A glutamate on a helix, directly after an aspartate, marked a patch of mixed charge on the target, arabinose 5-phosphate isomerase KdsD. The binder was a 112-residue nanobody, numbered sequentially along its chain rather than by an antibody scheme. All structures and outcomes here were model predictions, untested by experiment.

Target sequence: MLVQQILKSKGNDGVITIKPGTRVSEAAQILAERRIGGLVVSSDGETAEGILSERDIVRSLAVRGANCMQETVDEMMTRNPVCCTRQDSSDAVLTRMTDGRFRHMPVVEDGKLVGIVTIGDVVKARLQELAMEKSALEGMIMGH

Starting binder, the first baseline: EVQLVESGGGLVQAGGSLRLSCVASGITIRNRNIAWYRQPPGNERDWVATIIPERTTYADSVKGRFTVSRDNAKNTLYLQMNSLEPEDTATYYCWDHEEEIWGQGTLVTVSS

Structure prediction before any mutation:
Amino acid sequence: MLVQQILKSKGNDGVITIKPGTRVSEAAQILAERRIGGLVVSSDGETAEGILSERDIVRSLAVRGANCMQETVDEMMTRNPVCCTRQDSSDAVLTRMTDGRFRHMPVVEDGKLVGIVTIGDVVKARLQELAMEKSALEGMIMGH
Amino acid sequence: EVQLVESGGGLVQAGGSLRLSCVASGITIRNRNIAWYRQPPGNERDWVATIIPERTTYADSVKGRFTVSRDNAKNTLYLQMNSLEPEDTATYYCWDHEEEIWGQGTLVTVSS
Repeated sequence: MLVQQILKSKGNDGVITIKPGTRVSEAAQILAERRIGGLVVSSDGETAEGILSERDIVRSLAVRGANCMQETVDEMMTRNPVCCTRQDSSDAVLTRMTDGRFRHMPVVEDGKLVGIVTIGDVVKARLQELAMEKSALEGMIMGH
Repeated sequence: EVQLVESGGGLVQAGGSLRLSCVASGITIRNRNIAWYRQPPGNERDWVATIIPERTTYADSVKGRFTVSRDNAKNTLYLQMNSLEPEDTATYYCWDHEEEIWGQGTLVTVSS
């Protein structure tokens, strides 16, 4: 399954971005309101400068205390995130996420941000592929 | 291995100055988000300052008195502390956001 198909199946019309200098408290509101696990940090909406996730915020709260909510997203974010394209396979993306120990990957096409994929998205896509393979095998066995 | 080692703490009179150092090994500090925290005796750690490539930010309690700088050639972060007050007494730590590690801390005692 290609990243392009994963983006289509998510049913959203784009990626939620947030500007550098925005307070982490505002980012937390957006994550909660939109029910998403991560935001792309971008000055112009077209470049992926960083990723800020719910996990980043929770870890920061646990380690540094509530004062971390006064930080800005570009102070807390993971900088220079690893990106993929629409033509990358779900298996390649999953391998990179596993090897690099990250859960969010911006999707960039021709230098422009077009989406985001999560490890959950990729796992869901793999489960759908396995379900289709199982159904095809069952059909072959039964439909002699 | 990644390590942060703070130094430069000691006893100082109120109104005095100290410069703390945080020497990094196993990482390059050049384009990293690094913070200073402090833990007053018997209290929780408090944020002091964060340096990122674009700027440095400070807690209101230290703004104007404390300055963070980095020396990329020495792979060292500095905290210059001026106009010290007894309330600044704490163990001071540096923290690297990417590796999520603390240094061992350096004790600063400000006497009145």

The first variant changed the binder's E to M at position 54 (CDR2) and E to G at position 100 (CDR3). The starting design had no reliable placement on the target, so its residues had no assignable contacts. The mutant was predicted to bind less avidly than the baseline. With these acids removed, its placement remained uncertain.

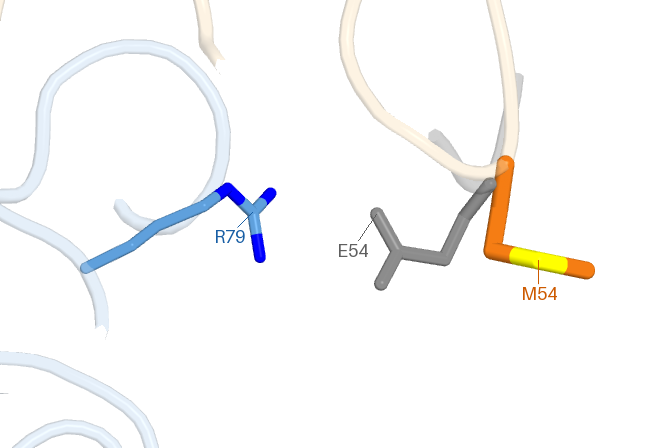
E to M at position 54 near target R79, with the old side chain gray, the new one orange and target residues blue. Dashes in these pictures mark polar contacts in a single prediction; the discussion ignores those that don't recur across predictions.

Next came R to H at position 55 and T to V at position 57, both in CDR2 and without known partners. Predicted affinity was lower than the baseline's. No dependable pose emerged to explain why.

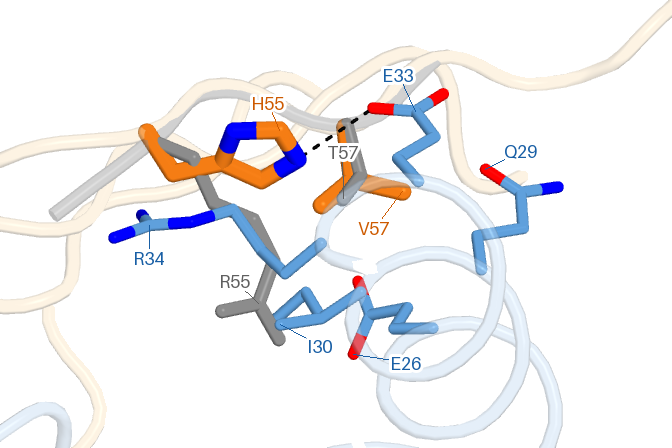
R to H at position 55 and T to V at position 57, old binder overlaid on the new pose, near target E26, E33 and R34.

Another variant made T to I at position 50 and T to Y at position 57, replacing CDR2 threonines with no defined contacts. It was modelled to bind more loosely. The bulkier side chains found no identifiable seat.

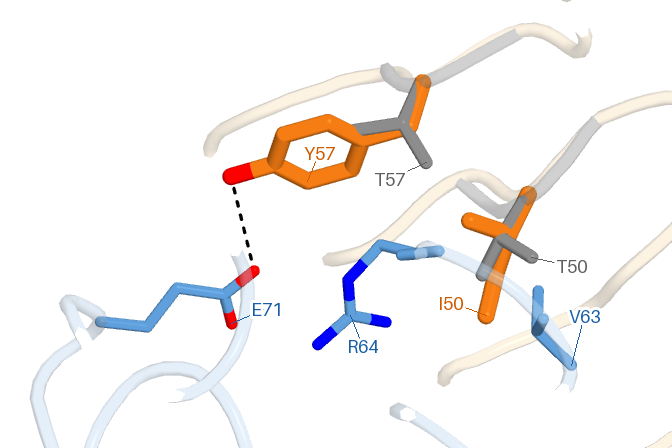
T to I at position 50 and T to Y at position 57, old binder overlaid on the new pose, near target V63, R64 and E71.

N to R at position 33 (CDR1) was paired with I to P at position 52 (CDR2), neither old residue having an established partner. The predicted effect was weaker binding. Proline may have constrained the loop, but the docking was too uncertain to tell.

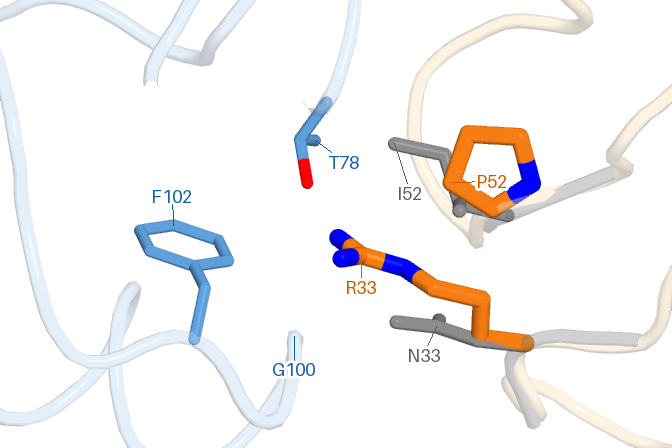
N to R at position 33 and I to P at position 52, old binder overlaid on the new pose, near target T78, G100 and F102.

N to D at position 33 came with T to S at position 57, again at residues without assigned contacts. Computed target engagement was reduced, and the binder still did not settle.

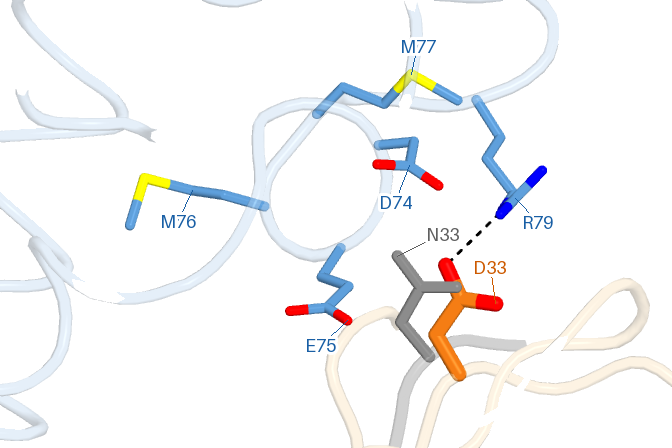
N to D at position 33 near target D74, E75 and R79.

The edits I to L at position 52 and E to P at position 100 also replaced residues with no known partners. Affinity seemed lower in the prediction. There was no credible interface to interpret.

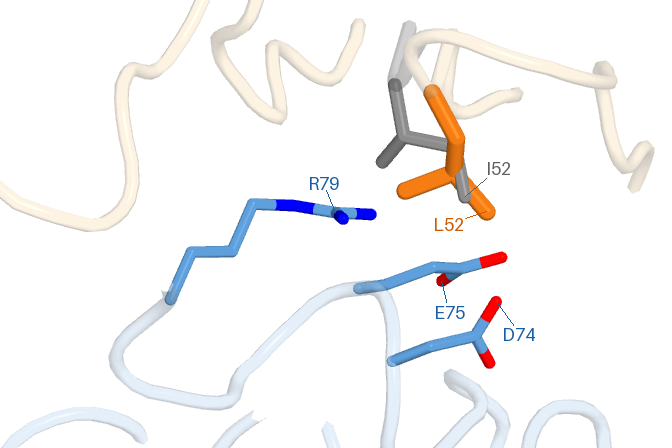
I to L at position 52 near target D74, E75 and R79.

I to M at position 52 was combined with T to S at position 57, both still without defined contacts. This mutant was expected to bind more avidly, and it became the baseline. The binder now had a credible pose, with M52 lying against target D74 and E75 and S57 hydrogen-bonded to E75. Flexible, unbranched methionine plausibly fitted along those side chains, though neither edit was tested alone.

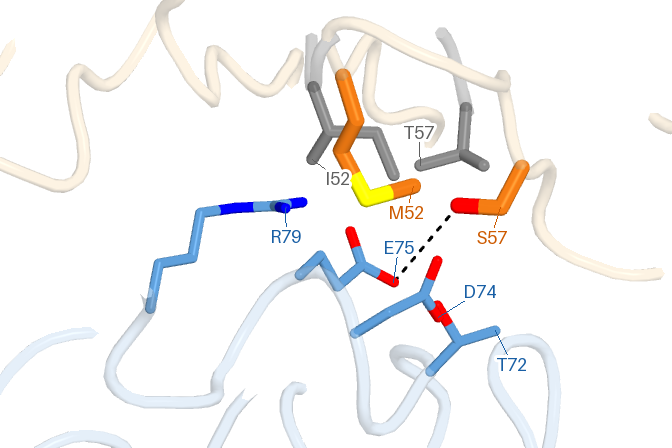
I to M at position 52 and T to S at position 57 near target T72, D74, E75 and R79.

The next edits were M to I at position 52, which rested on target D74 and E75, and E to R at position 98 (CDR3), which had no consistent contact. Predicted affinity was far lower. The pose dissolved despite the retained S57, suggesting a need for methionine, although the charge reversal could also have contributed.

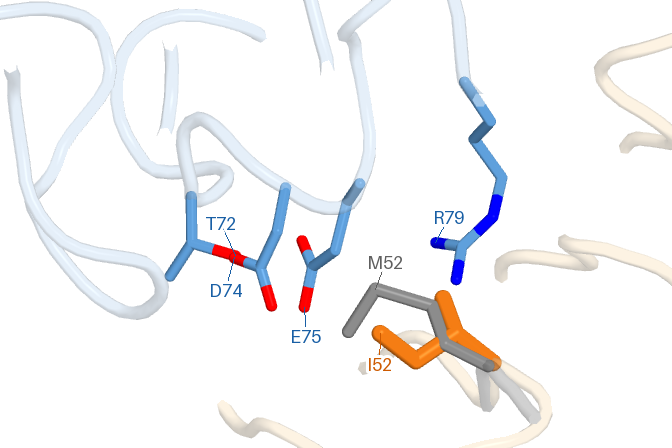
M to I at position 52 near target D74, E75 and R79.

N to R at position 33 was then joined by T to R at position 50. N33 had only grazed target D74 and E75, while T50 lay against E75 and hydrogen-bonded to it. The variant was modelled to bind about as tightly as the baseline, which was kept. Binder R33 hydrogen-bonded to the backbone of target D74, E75 and M77, and R50 formed salt bridges with E71 and E75. However, they sat close to target R79 and R64, respectively, and binder W47 lost its packing against Q70, E71 and E75. Repulsion and lost packing probably offset the gains.

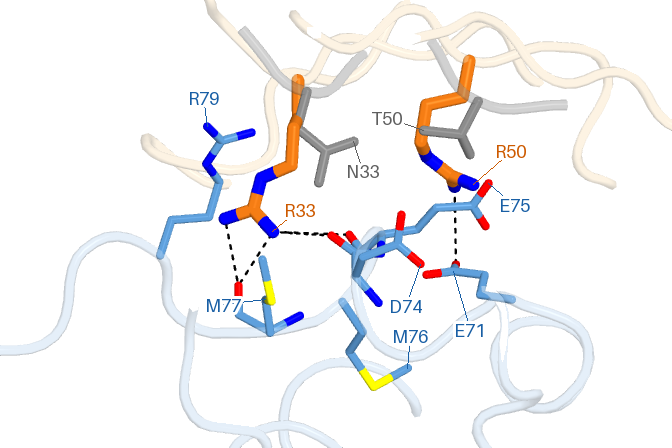
N to R at position 33 and T to R at position 50 near target E71, D74, E75 and R79.

M to T at position 52 accompanied E to D at position 99 (CDR3). M52 touched target D74 and E75, whereas E99 had no lasting partner. The expected effect was much weaker binding. No trustworthy pose remained, perhaps because short, branched threonine could not cover the same surface.

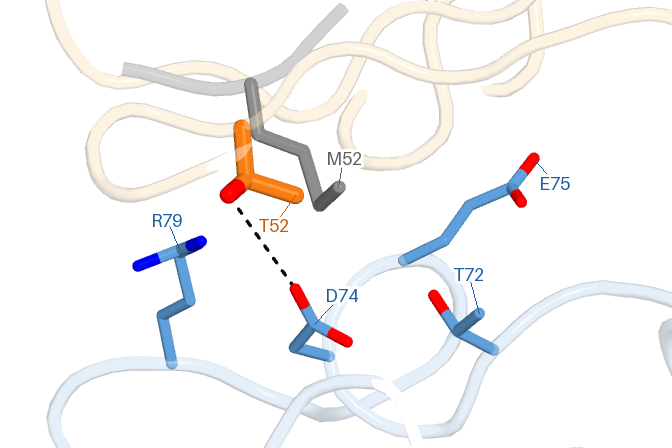
M to T at position 52 near target D74, E75 and R79.

In CDR3, the edits were H to S at position 97 and E to W at position 100. H97 had leaned on target M76, and E100 had a salt bridge with target R59. Computed engagement was greatly reduced. The placement became unreliable, possibly because serine offered less surface and tryptophan no complementary charge.

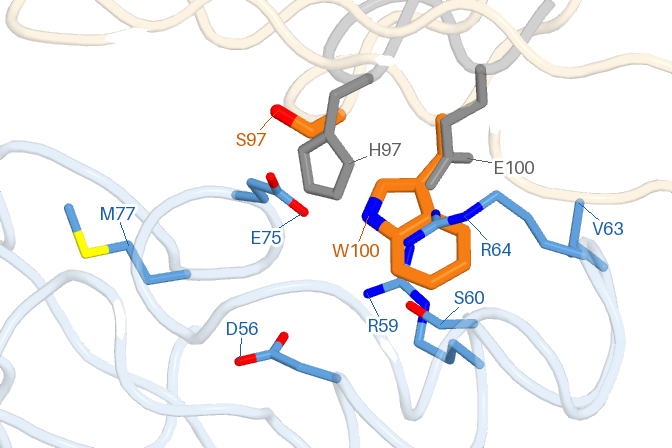
H to S at position 97 and E to W at position 100 near target R59, R64 and E75.

R to N at position 55 came with S to P at position 57. R55 had formed a salt bridge with target D74, and S57 a hydrogen bond with E75. Modelled affinity appeared far lower. The pose was lost, conceivably because both links to the acidic pair were removed or because proline distorted CDR2.

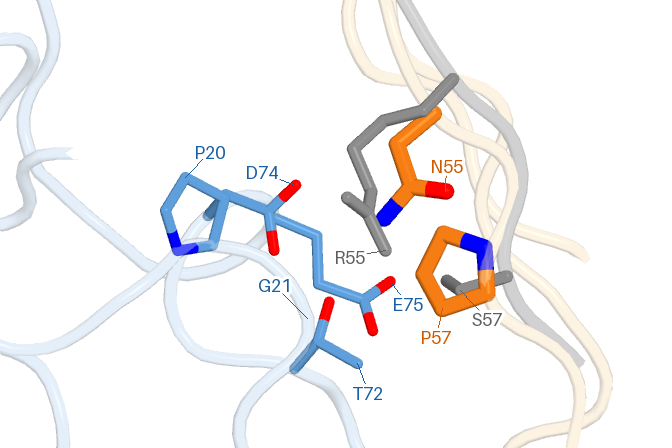
R to N at position 55 and S to P at position 57, overlaid on the earlier pose, near target P20, D74 and E75.

M to A at position 52 and R to F at position 55 replaced the residue covering target D74 and E75 and the one ion-paired with D74. The mutant was predicted to bind far less avidly. It had no clear placement, presumably because alanine lacked the reach, phenylalanine lacked the charge, or both.

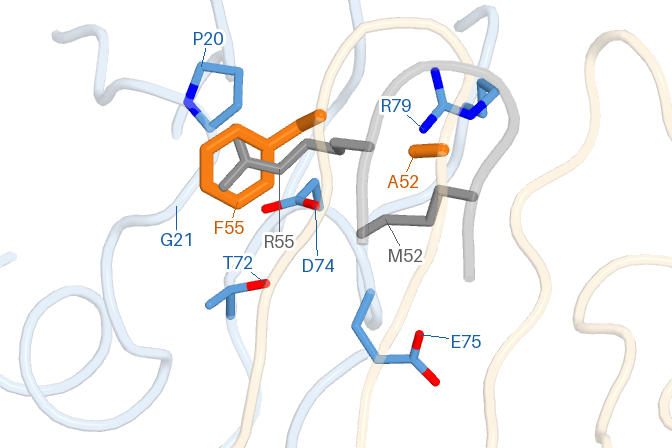
M to A at position 52 and R to F at position 55 near target P20, D74 and E75.

A to G at position 59 (CDR2) was paired with W to Y at position 95 (CDR3). Binder A59 had no steady partner, and W95 rested against target V63 and R64. Predicted affinity was higher, and this variant became the baseline. Y95 kept the packing and added a hydrogen bond to R64, while G59 stayed out of steady contact. Binder Y37 and D46 lost their hydrogen bonds to target R64 and N67, respectively, so the contacts did not clearly explain the gain.

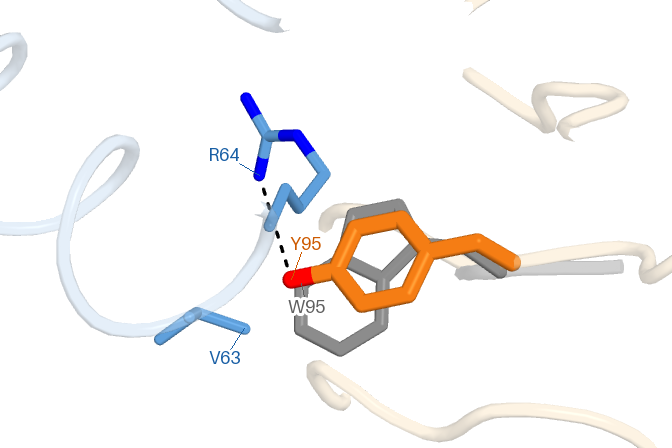
W to Y at position 95 near target V63 and R64.

T to A at position 50 came with Y to W at position 95. T50 had touched and hydrogen-bonded to target E75, and Y95 had lain against V63 and R64, hydrogen-bonding to the latter. The variant was modelled to bind more tightly and was carried forward. A50 and W95 kept the packing without those hydrogen bonds. Binder H97 switched its hydrogen bond from the backbone of E75 to its side chain, while S57 let go of E75. Binder N33 bonded to the backbone of D74, and P53 met R79. The smaller alanine may have let the loops reseat, and the tyrosine hydroxyl appeared dispensable.

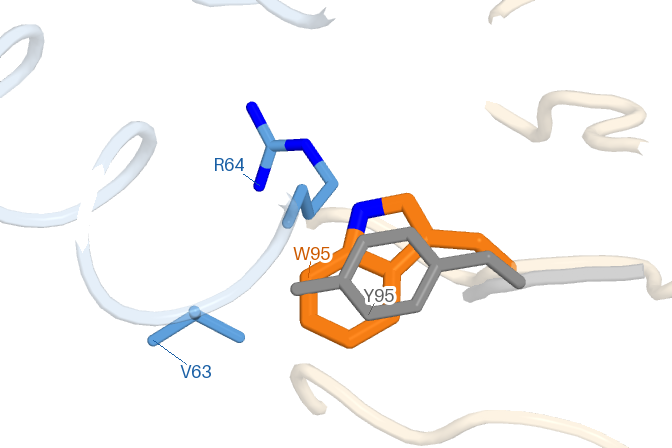
Y to W at position 95 near target V63 and R64.

M to H at position 52 and W to Q at position 95 replaced residues lying on target D74 and E75, and on V63 and R64, respectively. The predicted effect was much weaker binding. No firm pose survived, perhaps because polar side chains made poor substitutes at one or both packing sites.

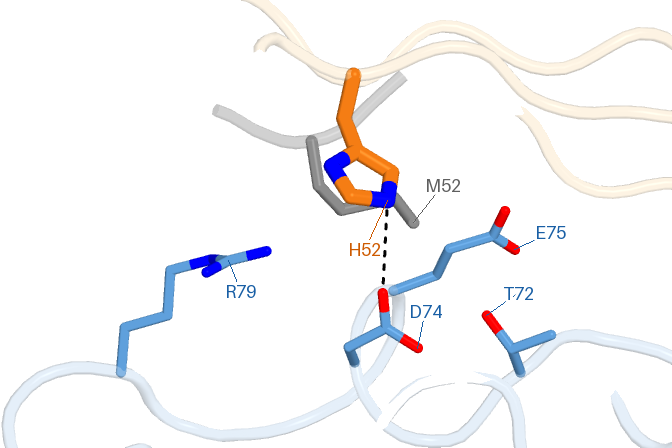
M to H at position 52 near target D74, E75 and R79.

P to F at position 53 (CDR2) was combined with E to Y at position 100. P53 had rested on target R79, and E100 had paired with target R59. Computed engagement was sharply reduced, and the placement became uncertain. A reshaped CDR2 or the missing salt bridge could have been responsible.

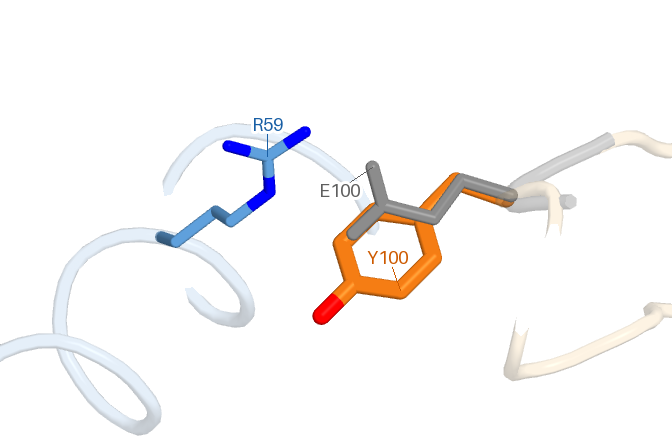
E to Y at position 100, overlaid on the earlier pose, near target R59.

The best design overall carried T to A at position 50, I to M at position 52, T to S at position 57 and A to G at position 59. It was predicted to bind far better than the start, with moderate confidence in its interface.

Final binder: EVQLVESGGGLVQAGGSLRLSCVASGITIRNRNIAWYRQPPGNERDWVAAIMPERTSYGDSVKGRFTVSRDNAKNTLYLQMNSLEPEDTATYYCWDHEEEIWGQGTLVTVSS

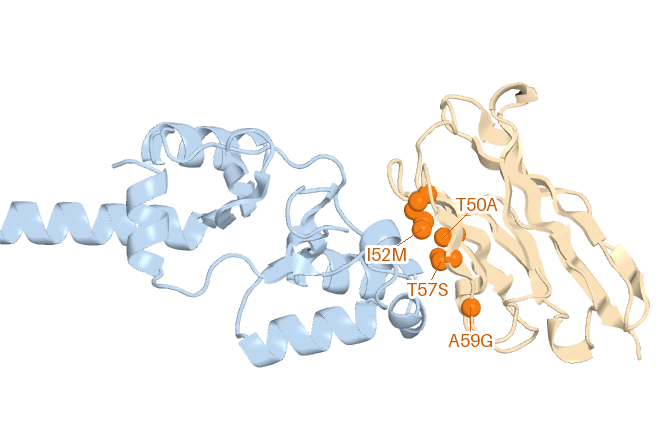
The final complex, with the target pale blue, the binder pale orange and side chains differing from the start as orange spheres.

The predictions favored a binder gathered around target D74 and E75. That meant methionine at binder position 52 to cover them, a small residue at 50, arginine at 55 to pair with D74, and hydrogen bonds from N33, W47 and H97. Target V63 and R64 suited an aromatic residue at 95, with framework Y37 and W102 also against R64. At the edges, binder E100 and D60 met target R59 and R23, respectively, and P53 rested on R79.

The predictions argued against replacing M52, R55 or E100, or losing the ring at 95, although edits always came in pairs and individual blame stayed uncertain. They also offered no net gain for adding arginines at 33 and 50, where the target's acids had basic neighbours.